Mutational analysis of a minibinder against an Actinomycetes carrier domain-containing protein

The target was a carrier domain-containing protein from Actinomycetes.

Target sequence: MANSLSRDRLRSDIAGILGEDPTTISDDENLIDRGLDSIRLLMLTTRWQNDGFDIGFLDLADEPTIAAWAELTR

Starting binder sequence: SKKEKARELVKELLKEVKEELEDESEEYKKIFEILEKVLNDENASIRELKKALRGIRLIGLEEGEYEVAYDKFKKIVQ

This is the structural model for those sequences.
Amino acid sequence: MANSLSRDRLRSDIAGILGEDPTTISDDENLIDRGLDSIRLLMLTTRWQNDGFDIGFLDLADEPTIAAWAELTR
Amino acid sequence: SKKEKARELVKELLKEVKEELEDESEEYKKIFEILEKVLNDENASIRELKKALRGIRLIGLEEGEYEVAYDKFKKIVQ
């Protein structure tokens, strides 16, 4: 059973909430600089928590990159 | 204590942001609840208080305001 939030899942969900092509988002870029505001960040954390991932809004705000977020659920 | 001074700094900043925010959606209310839960938890660590400070930045702080607040936080805990 896969309980980690994969980089592919992260990229897909982030791209969807931003309305962008997932291939344009690098793993190391600052997602807040990309336009991921507090409401969108809350929406992502709620979605991921509902799917059973132990990941919180404040954890995501700390280092807002796909690479950092992939490590939170490992 | 250093932790209590840091907590009060972050609480005061949150109060100011809440007062300045004119339009409170249900999403903002949930974000405020998350932040308040940390700030009212007597067992919250300095690290958790710092995460709360970073979370407040996302609600509406200007870049210079965040830098000033973060510098104050650092002085208190160091």

All structures and binding effects described here were inferred by computation rather than observed in experiments.

In trial 1, modeling suggested that I31Y greatly loosened binding relative to the starting design, which remained the parent (the best design so far). Ile31, on binder helix 2, had rested against target Ser38, Leu42 and Phe57. The variant could not be placed reliably on the target, perhaps because the larger, polar-tipped ring fitted this mostly hydrophobic patch poorly.

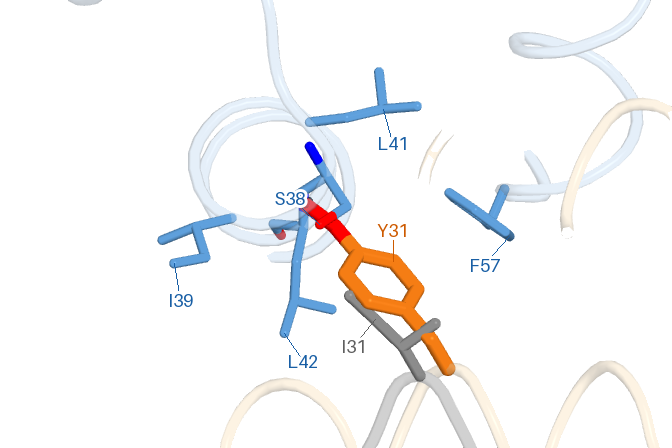
I31Y near target Ser38, Leu42 and Phe57, with the old side chain in gray, the new one in orange and target residues in blue. The close-ups each come from a single predicted structure, whose polar contacts are dashed; the description keeps to bonds found in a majority of the models.

In trial 2, the E27K/K51E/R54Q variant was predicted to lose much of the parent's affinity and was discarded. Binder Glu27 had lain against target Ile39 and Leu42, while Lys51 and Arg54 on binder helix 3 had formed salt bridges with target Asp59 and Asp62, respectively. No dependable complex emerged. Removing positive charge opposite these aspartates was a plausible cause, although the mutations were not tested separately.

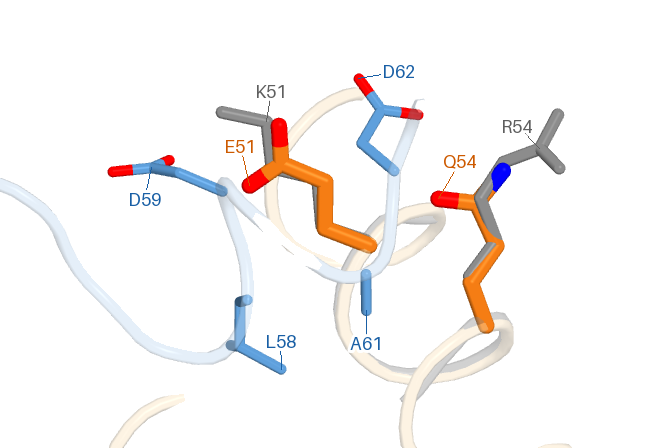
K51E and R54Q, overlaid on the parent's pose, near target Asp59 and Asp62.

Trial 3 placed E27L/Y28M/A52I on the binder; computed affinity roughly matched that of the parent, which was retained. Like the residues they replaced, Leu27 contacted target Ile39 and Leu42, Met28 contacted target Ile39, and Ile52 only grazed target Leu58. Binder Ile31 and Leu35 gained packing against target Ile39 and Leu58, respectively, without evident net benefit.

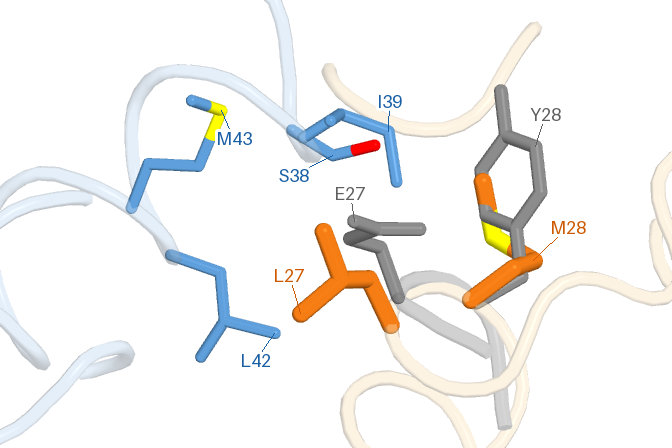
E27L and Y28M beside target Ile39 and Leu42.

In trial 4, K51R was predicted to be a neutral change and was not kept. Arginine preserved the lysine's salt bridge with target Asp59 and added one with Asp62. The extra pairing may have mattered little because binder Arg54 already engaged that aspartate.

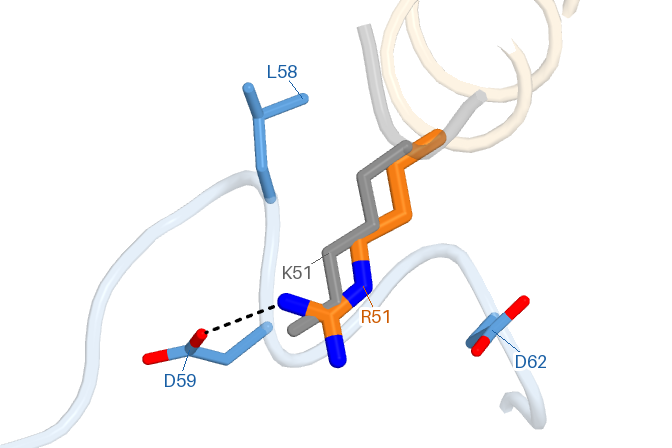
K51R near target Leu58, Asp59 and Asp62.

In trial 5, the modeled complex suggested that L58F greatly tightened binding, and the variant became the parent. On binder helix 3, leucine had reached only target Ile32 and Ala61. Phenylalanine also met target Leu36, Asp37, Ser38, Leu41 and Pro64, and its backbone hydrogen-bonded to that of Ser38. The ring apparently filled a pocket that leucine had left partly empty. Binder Ile31, Val38 and Arg57 also gained packing against target Ile39, Leu58 and Ile32, respectively.

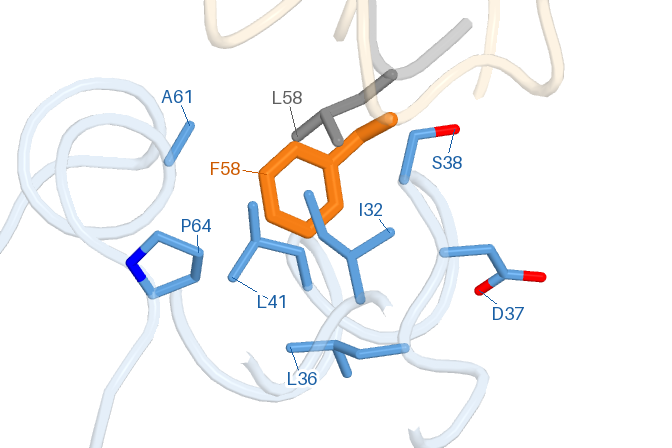
L58F among target Ile32, Leu36, Ser38, Leu41, Ala61 and Pro64.

In trial 6, the R54W variant was predicted to suffer a large loss of affinity and was dropped. Binder Arg54 had engaged target Asp62 through packing, a salt bridge and a hydrogen bond to its backbone. With tryptophan, no trustworthy arrangement was found. A bulky, uncharged ring was presumably a poor partner for this acidic site.

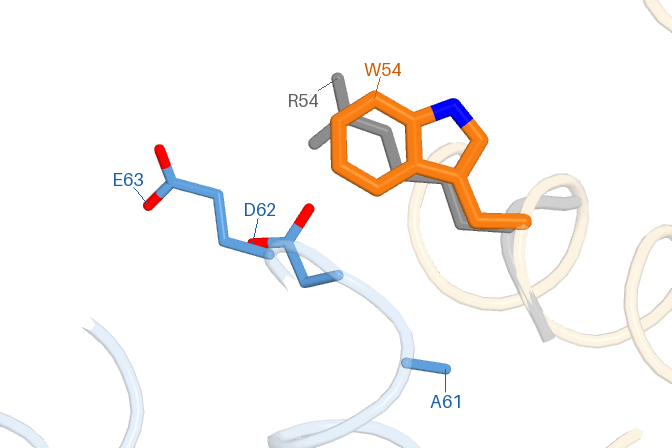
R54W near target Ala61, Asp62 and Glu63.

Trial 7 introduced R54N; computed affinity increased, and the mutation was carried forward. Asparagine gave up the salt bridge but stayed against target Asp62, hydrogen-bonding to both its side chain and its backbone. Binder Lys50 now formed a salt bridge with that aspartate, while binder Arg57 lost a hydrogen bond to the backbone of target Ala61. The compact amide may have left room for the lysine to supply the charge.

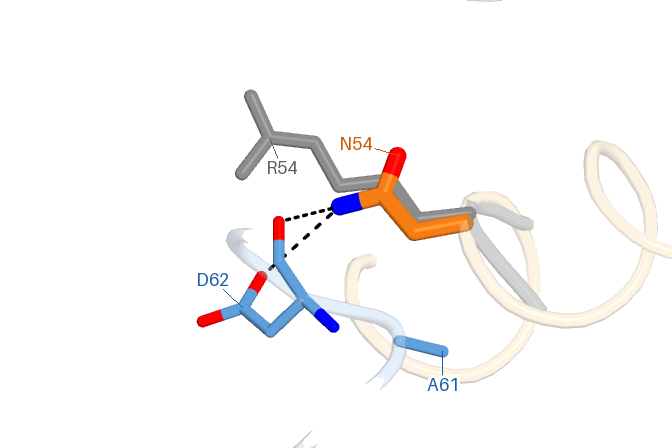
R54N beside target Ala61 and Asp62.

In trial 8, L21I/G55A/I59L was predicted to give a better binder, and all three mutations entered the parent. Binder Leu59 settled against target Ser38, which isoleucine had only brushed. Binder Ala55, like glycine, scarcely reached target Phe57, Leu58 and Ala61, and loop position 21 made no persistent target contact before or after. Closer packing or alanine's greater helix propensity could have helped, but no single mutation could be credited.

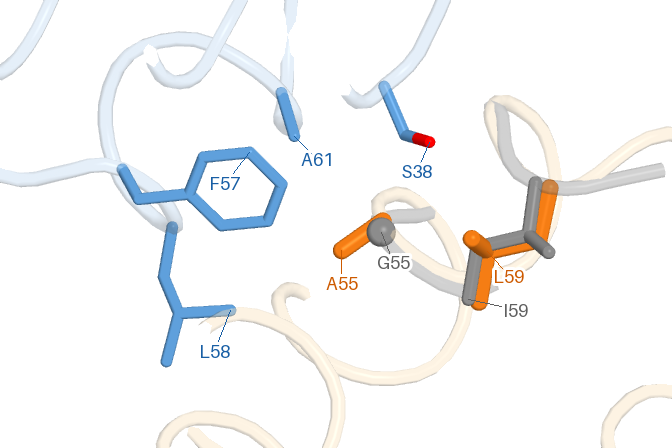
G55A and I59L near target Ser38, Phe57, Leu58 and Ala61.

In trial 9, the modeled complex suggested that F58K sharply weakened binding, so the parent stood. Of the pocket around the phenylalanine, lysine contacted only target Ile32, and the backbone hydrogen bond with target Ser38 disappeared. Binder Lys50 and Asn54 also lost interactions with target Asp62, although binder Ala55 gained packing against target Phe57. A flexible, charged chain seemed unable to replace the ring's broad nonpolar surface.

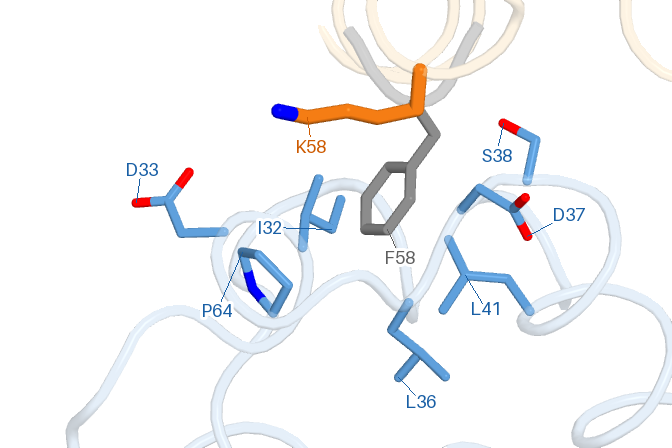
F58K among target Ile32, Leu36, Ser38, Leu41 and Pro64.

In trial 10, the R57P variant was predicted to lose affinity and was set aside. Binder Arg57 had leaned on target Ile32, which proline hardly reached, and the salt bridge from binder Lys50 to target Asp62 was lost. Proline lacks a backbone amide hydrogen and may also have distorted helix 3 next to binder Phe58.

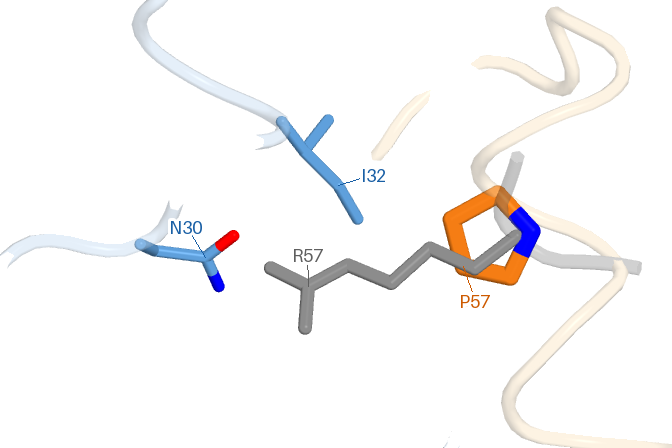
R57P near target Asn30 and Ile32.

Trial 11 placed Y28E/N54F/F58L on the binder; computed affinity fell far below that of the parent, which was retained. Glu28 lost the tyrosine's contact with target Ile39, Phe54 traded the hydrogen bonds to target Asp62 for a glancing contact with Ala61, and binder Leu58 reached only target Ile32 and Ala61. The binder's Lys50 salt bridge and Arg57 packing also vanished. Reversing trial 5 probably contributed, though its share was unresolved.

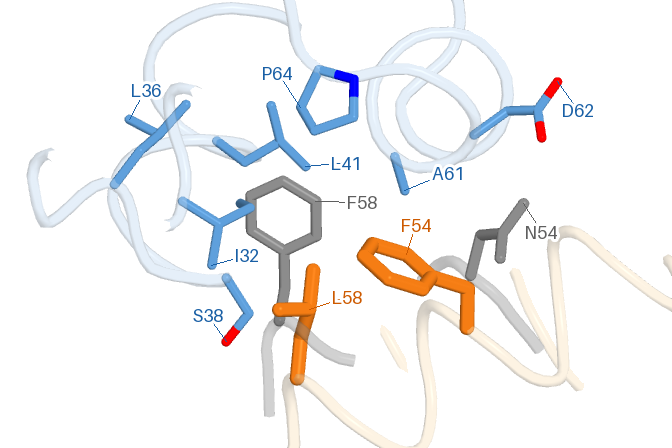
N54F and F58L near target Ile32, Leu41, Ala61 and Asp62.

In trial 12, N54H was predicted to give a much worse binder and was rejected. Histidine kept a hydrogen bond to the side chain of target Asp62 but lost the packing and the bond to its backbone, and binder Lys50 no longer paired with it. The rigid ring probably could not reproduce the geometry of the smaller amide.

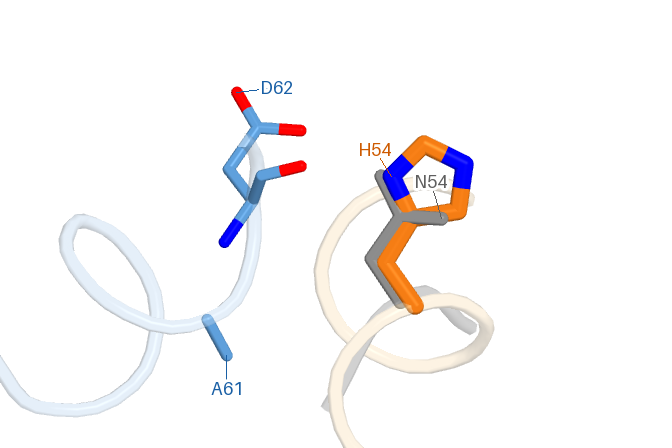
N54H beside target Ala61 and Asp62.

In trial 13, the modeled complex suggested that S25I loosened binding, and the mutation was not kept. Serine and isoleucine at this binder loop position both made only marginal contact with target Ile39, so the contacts did not explain the result.

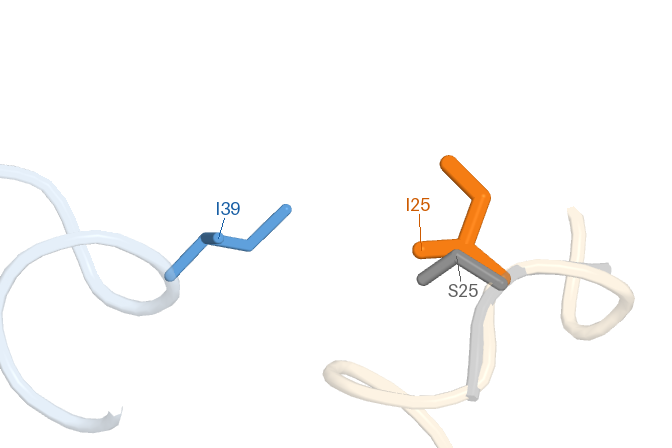
S25I near target Ile39.

In trial 14, the E16V/L35A/F58L variant was predicted to lose a great deal of affinity and was discarded. In the parent, Glu16 on helix 1 had no lasting target contact, Leu35 on helix 2 skimmed target Leu58, and Phe58 occupied its pocket. The variant had no reliable binding mode. Loss of the ring was a likely contributor, but the other mutations could also have unsettled the binder's fold.

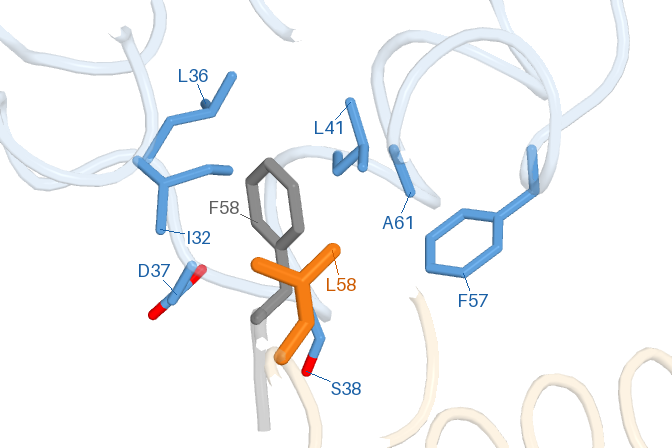
F58L among target Ile32, Leu36, Ser38, Leu41 and Ala61.

Trial 15 introduced L59T; computed affinity decreased steeply, leaving the parent unchanged. Leucine had packed against target Ser38, whereas threonine made only faint contact, and the salt bridge between binder Lys50 and target Asp62 was lost. Threonine is shorter, more polar and less favorable in a helix, any of which may have mattered.

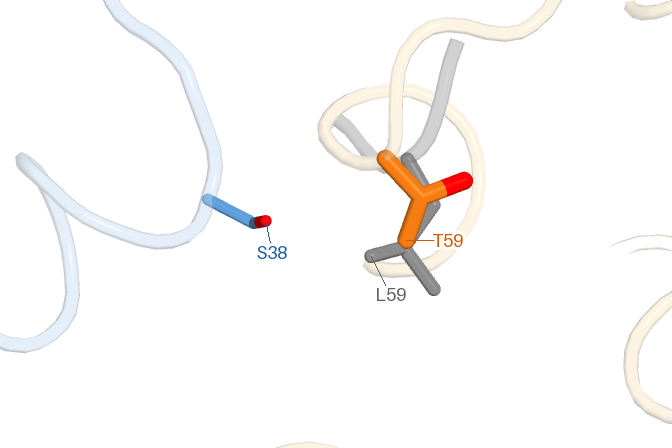
L59T beside target Ser38.

In trial 16, V38M was predicted to be roughly neutral and was not adopted. Valine and methionine on binder helix 2 both rested against target Leu58. The longer chain found no additional partner, suggesting that either nonpolar residue sufficed.

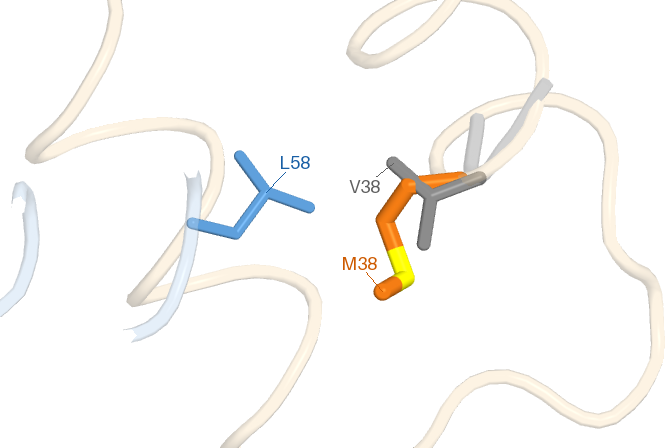
V38M beside target Leu58.

In trial 17, the modeled complex suggested that I31Y/K51R/N54R greatly loosened binding, and the parent was kept. Binder Tyr31 retained target Ser38 and Phe57 but lost Ile39 and Leu42. Binder Arg51 kept the salt bridge to target Asp59 but not the packing against Leu58 and Asp62, while binder Arg54 regained its salt bridge to target Asp62 and contacted Ala61. Elsewhere, binder Leu35 met target Phe57 and binder Val38 left target Leu58. Trials 1 and 7 pointed to I31Y and N54R as likely causes, though neither was isolated in this parent.

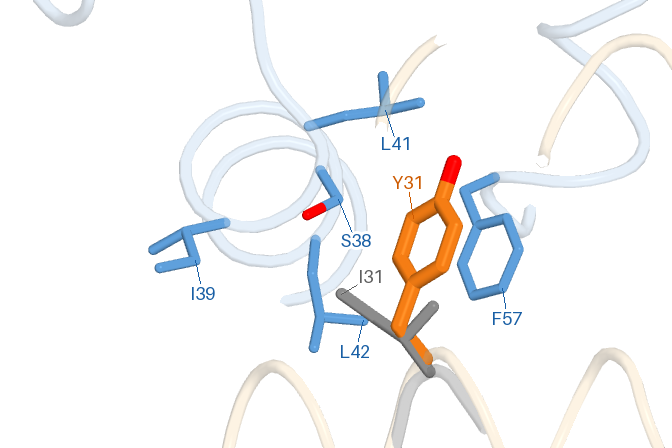
I31Y near target Ser38, Ile39, Leu42 and Phe57.

The best design overall came from trial 8 and carried L21I/R54N/G55A/L58F/I59L. Its interface was modeled with confidence, and it was predicted to bind far better than the starting design.

Final binder sequence: SKKEKARELVKELLKEVKEEIEDESEEYKKIFEILEKVLNDENASIRELKKALNAIRFLGLEEGEYEVAYDKFKKIVQ

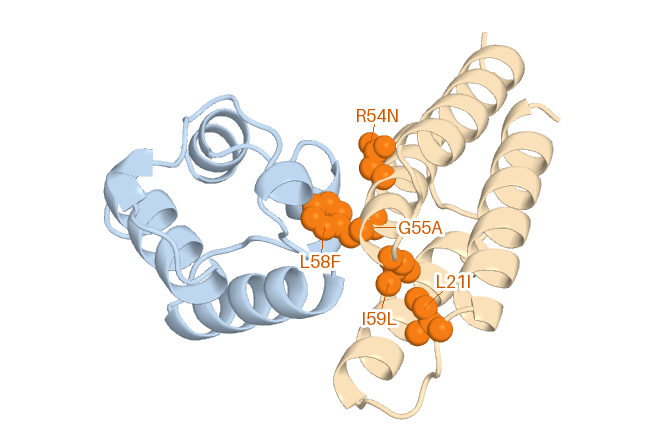
The final complex, with the target in pale blue, the binder in pale orange and side chains differing from the start as orange spheres.

Taken together, the predictions favored a binder anchored by Phe58 in the pocket lined by target Ile32, Leu36, Leu41, Ala61 and Pro64, flanked by binder Arg57 against target Ile32 and binder Leu59 against target Ser38. Opposite target Asp59 and Asp62, they favored a compact hydrogen-bonding amide at binder position 54 and positive charges at 50 and 51. On binder helix 2, the nonpolar Ile31, Ile34 and Val38 covered target Ile39, Leu42, Phe57 and Leu58, and binder positions 27, 28 and 38 tolerated the hydrophobic replacements tried. In the binder, the predictions disfavored leucine or lysine at 58, aromatic rings at 31 or 54, proline at 57, threonine at 59 and isoleucine at 25.